Client: A lone tyrosine sits among the many acidic residues of this site on the probable 2-phosphosulfolactate phosphatase from Nostoc punctiforme. What does such a surface want from a 66-residue minibinder?

The target sequence is: MKLFLYHTPELTPTDKAPECAIAVDVLRATSTIATVLASGGEAVQVFSDLDRLIEVSEKWPHEKRLRAGERGGAKVAGFELGNSPLDCTPELVQGRRLFISTTNGTRALQRVQDSPNVLAAALINRAAVVQFLLDKQPETVWIVGSGWEGSFSLEDTVCAGAIAHSIWQQTQLSPEEIAGNDEVISAIALYSQWQDNLLGLLHQASHGQRLLRLDCHEDLKYCSQTDILDVLPIQHETGVLKSQKK

The starting design is: SQEEAEDAIDAPLLKRIRAYRRALKRMDPGSPEYDRTFDRLVRLQRLLIRRRRERRRRREEEAERS

Modelled complex:
């Protein structure tokens, strides 16, 4: 089993597909996806275009759907939710599909949509992702970071490192045997340095700083937690993630 | 509805979760009080998730036997 980290969707190869692909958008898309599905949501459907989100979700009865998205740091008018995973409570999401507007997370999922297994990962559900990898034993795994403002994301990189570090600790494989590219080795080093202060790392990250300016302290603390949800979001069809049955 | 039945069973837990969320909005995010209250909120959310999963699993097992 070889892990590859691609820091952005644009850096991710287009001429082949891995046996397993993992989309990561720790702040906040994949954290929200994991929280919704752990809380009993029927599915999460991702969109980069608000008009398309509204068009598709309009076919759903009001009691079976929720619309989530932010513009300019505020919830979109007429939507039930912004992007905070903490607003996705069981009483709200149980039995409903969440239609969420996200650009970077959608690009990451689309880049790998042809993989036989497409997962969503954040720090909060890392153990579930690792358990899937240990059970399935795919030869090739791509971890695709969503990036931030055209560059790599510290929070997505440290999440990839947390996944790879967990495999290292639970197997006879060395970091050199796990890593398919240098990006995985650097991600393991980043996680090893910051594992006892992941909240501090998220405070340093460019996206984390934007969320702090928007007074989203709770989201940073929540998204910095590791292994608090036992949920595996997996692609059911293009752009639609459901919880893996156990 | 089944969702309304679930909310009725979980009403005391849901009330506590909402109370902790309101309390956090009044606290300094850098304080030990905030950290403790946040940890309690997350524990209650995980408990609620676990209870609903167990009830759903039992209903699905019963449906498969019928």

Consultant: The structures and outcomes here are all predictions, with no measured affinities behind them. Each trial makes one substitution in the reference, meaning the best design so far.

Client: The binder's Arg18, in helix 1, forms a salt bridge with the target's Glu91. Does Arg18→Glu give the target a stronger predicted partner?

Consultant: No, a far weaker one is predicted. The variant has no reliable pose to inspect, but reversing the charge probably turns attraction to Glu91 into repulsion. Arg18 stays.

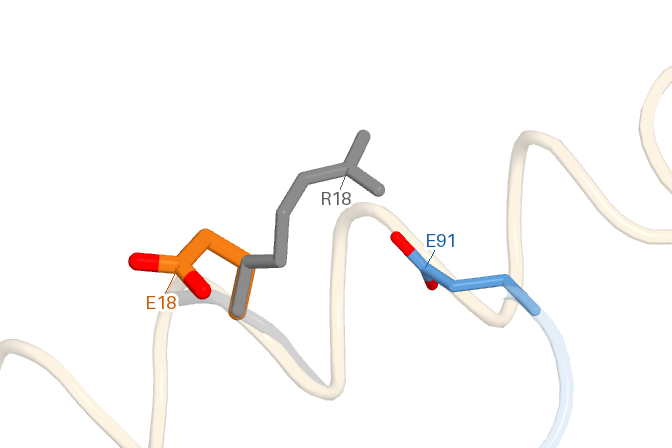
Arg18→Glu overlaid on the earlier design's pose near target Glu91, with the old side chain gray, the new one orange and target residues blue. Throughout, dashed lines are the polar contacts of just the one model drawn; the description keeps to bonds found in a majority of the models.

Client: In helix 2, Arg46 rests against the target's Ile228 and hydrogen-bonds to its backbone. How is predicted binding affected by Arg46→Ile?

Consultant: Negatively, so Arg46 stays. The variant's placement is uncertain. Isoleucine offers nonpolar surface, but its side chain cannot donate a hydrogen bond, which may be what this target loop needs.

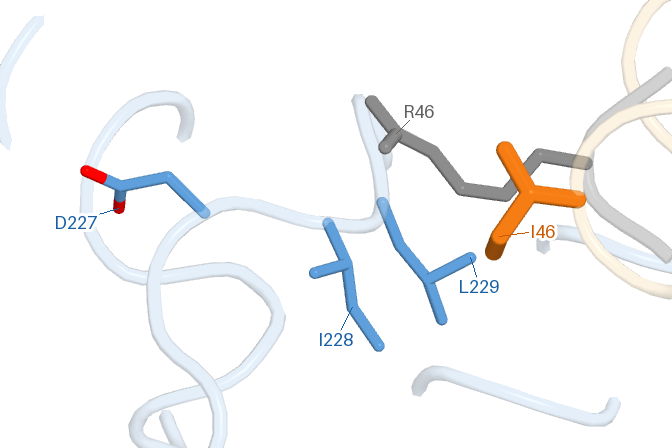
Arg46→Ile with target Asp227, Ile228 and Leu229.

Client: Asp35, also in helix 2, makes a salt bridge with the target's Lys221. Tighter or looser after Asp35→Ile?

Consultant: Looser, as modelled, and the reference is unchanged. No dependable pose emerges, though leaving that lysine without its negative partner is the likely cost.

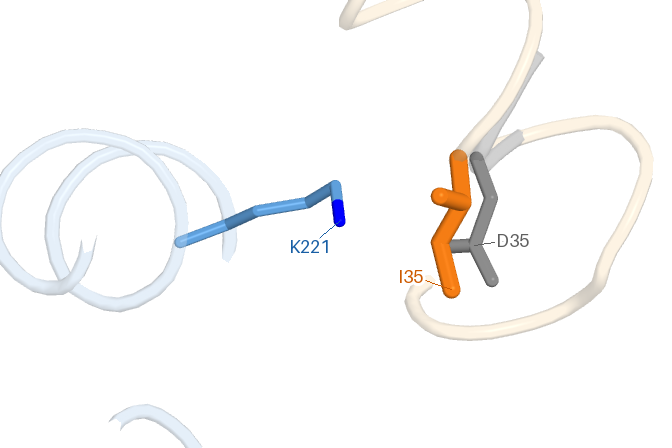
Asp35→Ile overlaid on the earlier design's pose, with target Lys221.

Client: Leu14, in helix 1, lies against the target's Glu91. Is the Leu14→Tyr variant a stronger binder than the reference?

Consultant: Yes, it is predicted to be far stronger, and it becomes the reference. Tyrosine keeps that contact and adds a hydrogen bond to Glu91's backbone. Elsewhere, binder Leu24 meets target Glu218, and binder Phe38 reaches target Gln225. A broad ring with a polar tip plausibly seats the helix better.

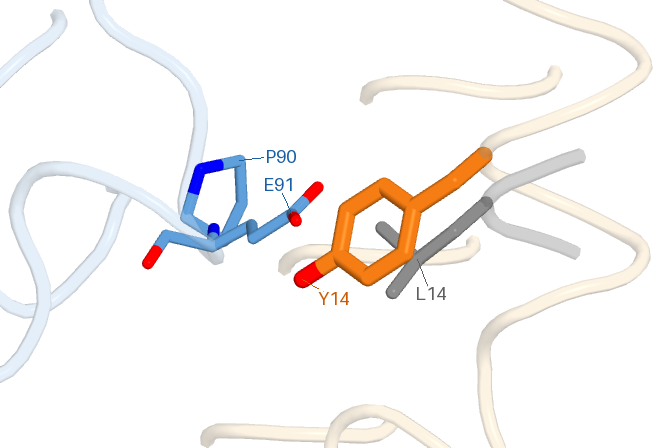
Leu14→Tyr with target Pro90 and Glu91.

Client: Phe38, in helix 2, nestles among the target's Glu218, Lys221, Tyr222 and Gln225. Up, down or flat: where does predicted binding go with Phe38→Ile?

Consultant: Down, by a lot, so Phe38 stays. The variant cannot be placed with confidence. A smaller, branched side chain probably cannot cover the surface that the flat ring spans.

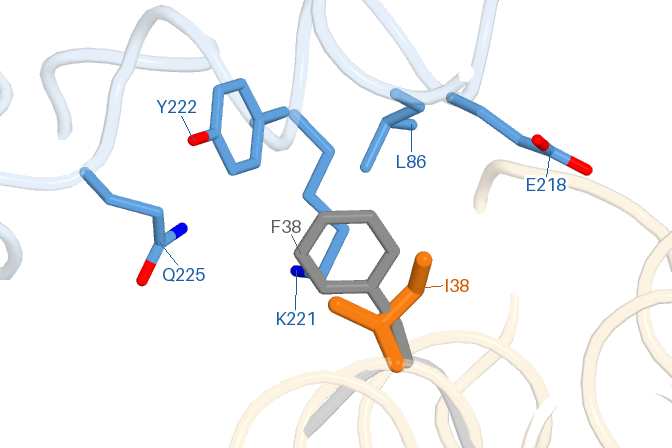
Phe38→Ile overlaid on the earlier design's pose, with target Leu86, Glu218, Lys221, Tyr222 and Gln225.

Client: Further along helix 2, Arg52 touches the target's Pro90 and hydrogen-bonds to its Gln94. Does Arg52→Met make the design bind better?

Consultant: Yes, computed binding goes up, and Met52 joins Tyr14 in the reference. Methionine gives up the hydrogen bond but lies across target Ser39, Gly40, Pro90 and Gln94, suggesting that a flexible, uncharged chain fits better here. Binder Tyr14 also reaches target Thr89 and Pro90, and binder Lys25 hydrogen-bonds to the backbone of target Asp215, while binder Leu48 leaves Pro90.

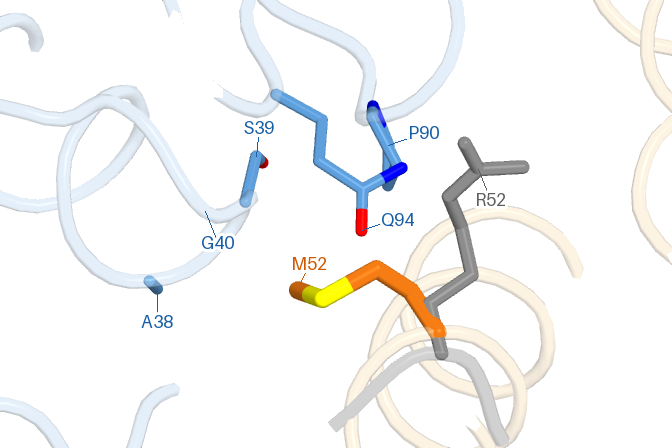
Arg52→Met with target Ala38, Ser39, Gly40, Pro90 and Gln94.

Client: A helical turn earlier, Ile49 contacts the target's Ala38 and Pro90. Does Ile49→Thr give the target a stronger partner than the reference?

Consultant: No, a much weaker one is expected, so Ile49 stays. Threonine keeps Ala38 but loses Pro90, which binder Leu48 picks up. Binder Tyr14 and Lys25 lose their hydrogen bonds to the target backbone, and Tyr14 leaves target Thr89. Threonine is probably too small and polar for this nonpolar patch.

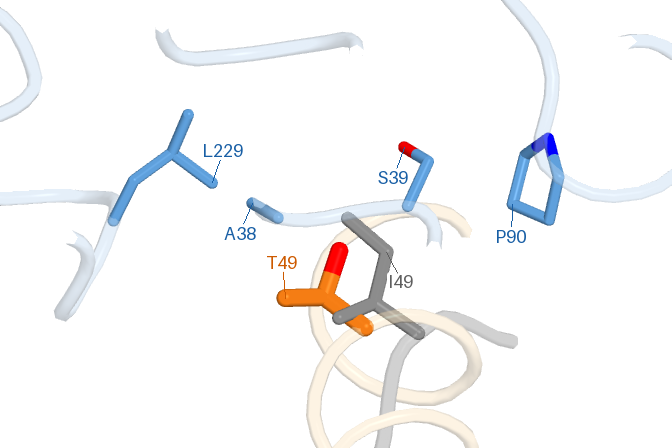
Ile49→Thr with target Ala38, Ser39, Pro90 and Leu229.

Client: Arg21, in helix 1, leans on the target's Leu86 and forms a salt bridge with its Asp87. How is predicted binding affected by Arg21→Lys?

Consultant: It isn't, really, and Arg21 stays. Lysine preserves both contacts and hydrogen-bonds to Leu86's backbone. Binder Lys25 gains a salt bridge with target Asp215, and binder Arg53 a hydrogen bond to the backbone of target Ala38, without evident benefit. Either long, positive side chain seems to serve.

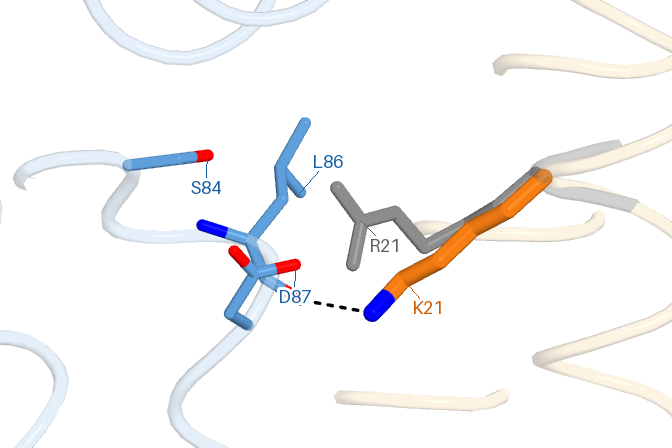
Arg21→Lys with target Ser84, Leu86 and Asp87.

Client: The binder's Tyr14 now covers target Thr89, Pro90 and Glu91, with its hydrogen bond to Glu91's backbone. Tighter or looser after Tyr14→Lys?

Consultant: Far looser in the prediction, so Tyr14 stays. Lysine touches only Glu91, with neither that hydrogen bond nor a salt bridge. Binder Lys25 and Tyr34 lose contacts around target Asp215 and Glu218, although binder Arg21 pairs with Glu218 and binder Leu48 regains Pro90. Covering this surface appears to matter more than offering an opposite charge.

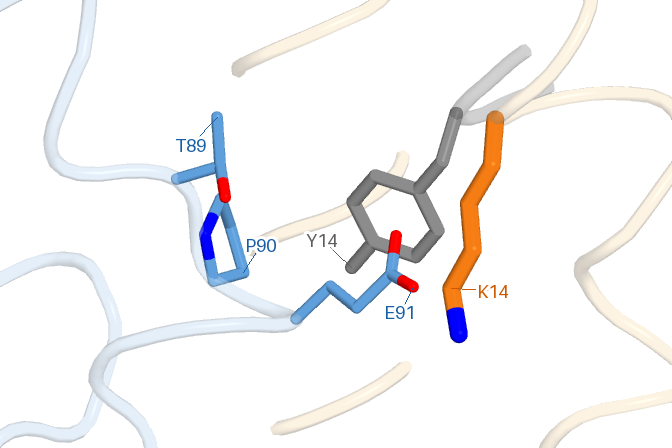
Tyr14→Lys with target Thr89, Pro90 and Glu91.

Client: Ile17, in helix 1, makes no consistent contact with the target. Is the Ile17→Tyr variant a stronger binder than the reference?

Consultant: Yes, stronger as modelled, and Tyr17 is carried forward. It hydrogen-bonds to the backbone of target Leu86 and rests on target Thr89, so the longer side chain likely spans a gap. Binder Leu41 also meets Leu86, and binder Gln45 touches and hydrogen-bonds to target Tyr222, that lone tyrosine. Meanwhile, binder Phe38 loses target Glu218, and binder Ile49 loses target Pro90.

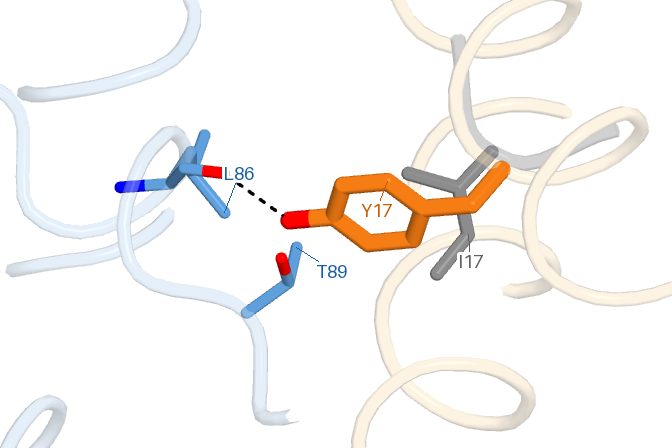
Ile17→Tyr with target Leu86 and Thr89.

Client: In this reference, the binder's Tyr14 has the same contacts with target Thr89, Pro90 and Glu91. Up, down or flat: what does Tyr14→Met do to predicted binding?

Consultant: Flat, and Tyr14 stays. Methionine holds Thr89 and Glu91 without the hydrogen bond, while binder Leu48 takes up Pro90. That bond therefore looks dispensable here. Methionine may spread over the surface better than branched leucine or charged lysine, but neither is tried alongside Tyr17, which could be cushioning the change.

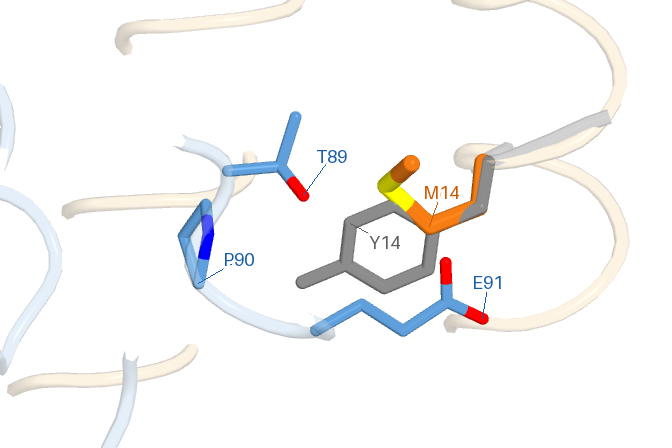
Tyr14→Met with target Thr89, Pro90 and Glu91.

Client: Arg56, late in helix 2, only grazes the target's Gly40. Does Arg56→Lys make the design bind better?

Consultant: No, predicted binding stays about the same, and the reference stands. Lysine brushes target Gln94, and binder Arg59 loses its hydrogen bond to that residue. These peripheral contacts probably contribute little.

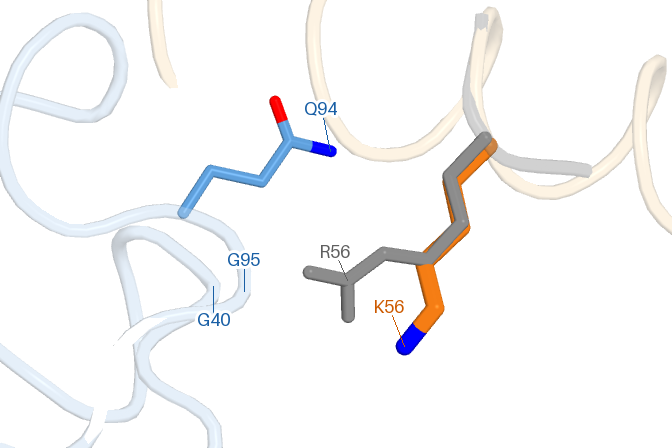
Arg56→Lys with target Gly40, Gln94 and Gly95.

Client: Arg56→Ala shortens that same side chain near target Gly40 and makes it neutral. Does it give the target a stronger partner?

Consultant: No, an equivalent one is predicted, so it is not carried forward. Alanine just skims target Gln94, and binder Arg59 again loses its bond. Neither length nor charge seems necessary at position 56.

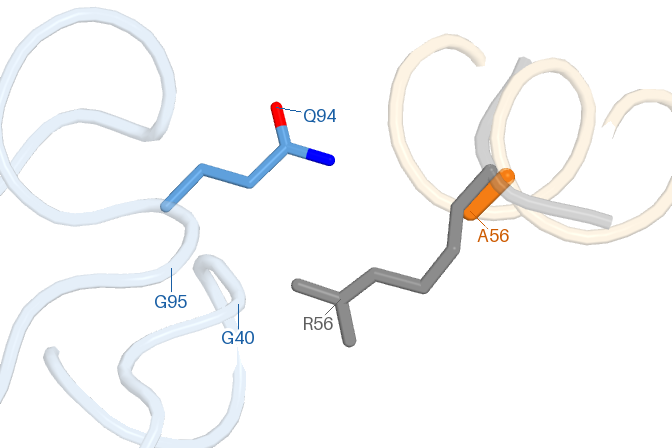
Arg56→Ala with target Gly40, Gln94 and Gly95.

Client: How is computed binding affected by Arg56→Ser, which puts a small polar group in place of the arginine beside target Gly40?

Consultant: Hardly at all, and Arg56 stays. Serine hydrogen-bonds to target Gln94 as binder Arg59 lets go of it. Since lysine and alanine fare as well without that bond, it likely adds little, perhaps because water competes for it.

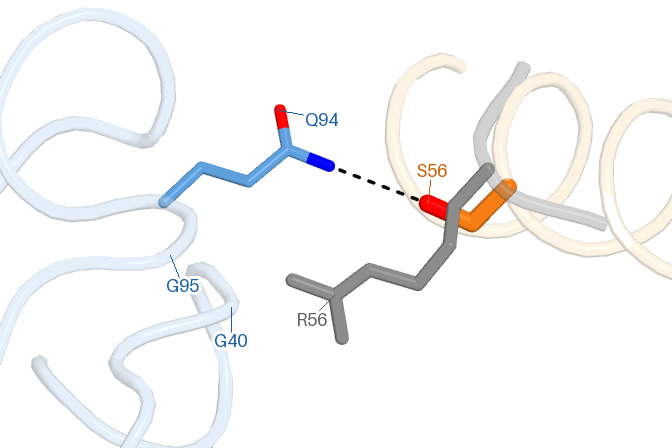
Arg56→Ser with target Gly40, Gln94 and Gly95.

Client: The binder's Asp35 still pairs with the target's Lys221. Tighter or looser after Asp35→Glu?

Consultant: Neither, really, by the prediction, so Asp35 stays. Glutamate keeps the salt bridge. Taken with the isoleucine trial, this suggests that negative charge matters more here than exact length.

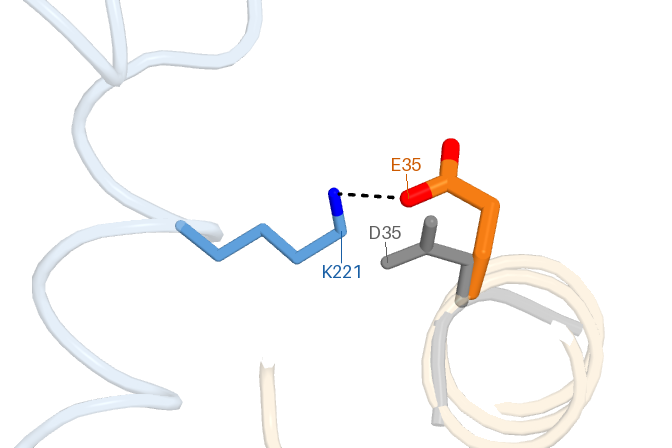
Asp35→Glu with target Lys221.

Client: Which design comes out best overall?

Consultant: The one combining Leu14→Tyr, Ile17→Tyr and Arg52→Met. It is predicted to bind far better than the start, and its interface is modelled with confidence.

Its sequence is: SQEEAEDAIDAPLYKRYRAYRRALKRMDPGSPEYDRTFDRLVRLQRLLIRRMRERRRRREEEAERS

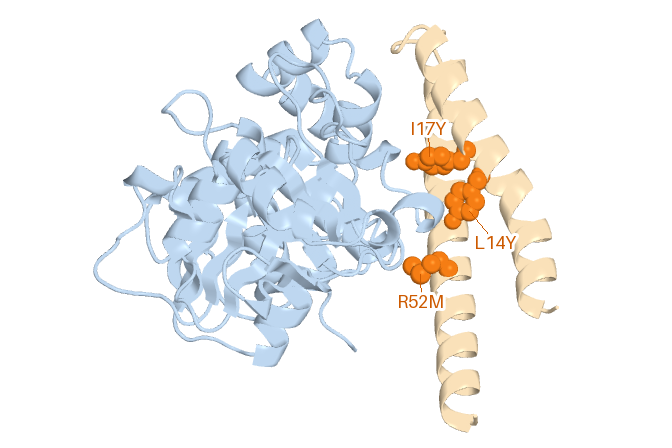
The whole final complex, with the target pale blue, the binder pale orange and the side chains that differ from the start as orange spheres.

Client: So what does this target want from a binder?

Consultant: The predictions favor large, uncharged side chains over the target's stretch from Leu86 to Glu91: tyrosine at binder positions 14 and 17, with methionine an equal option at 14 when Tyr17 is present. On helix 2, they favor an aromatic ring at 38 against target Lys221 and Tyr222, a bulky nonpolar residue at 49 against target Ala38, and methionine at 52 beside target Pro90.

They also favor matched charges: positive at binder positions 18 and 21 for target Glu91 and Asp87, and negative at 35 for target Lys221. Arginine at 46 suits the backbone of target Ile228, while position 56 tolerates every substitution tried.

The changes they disfavor are reversing the charge at 18, replacing the polar partners at 35 or 46 with isoleucine, shrinking the side chains at 38 or 49, and placing lysine at 14 even though a target glutamate lies next to it.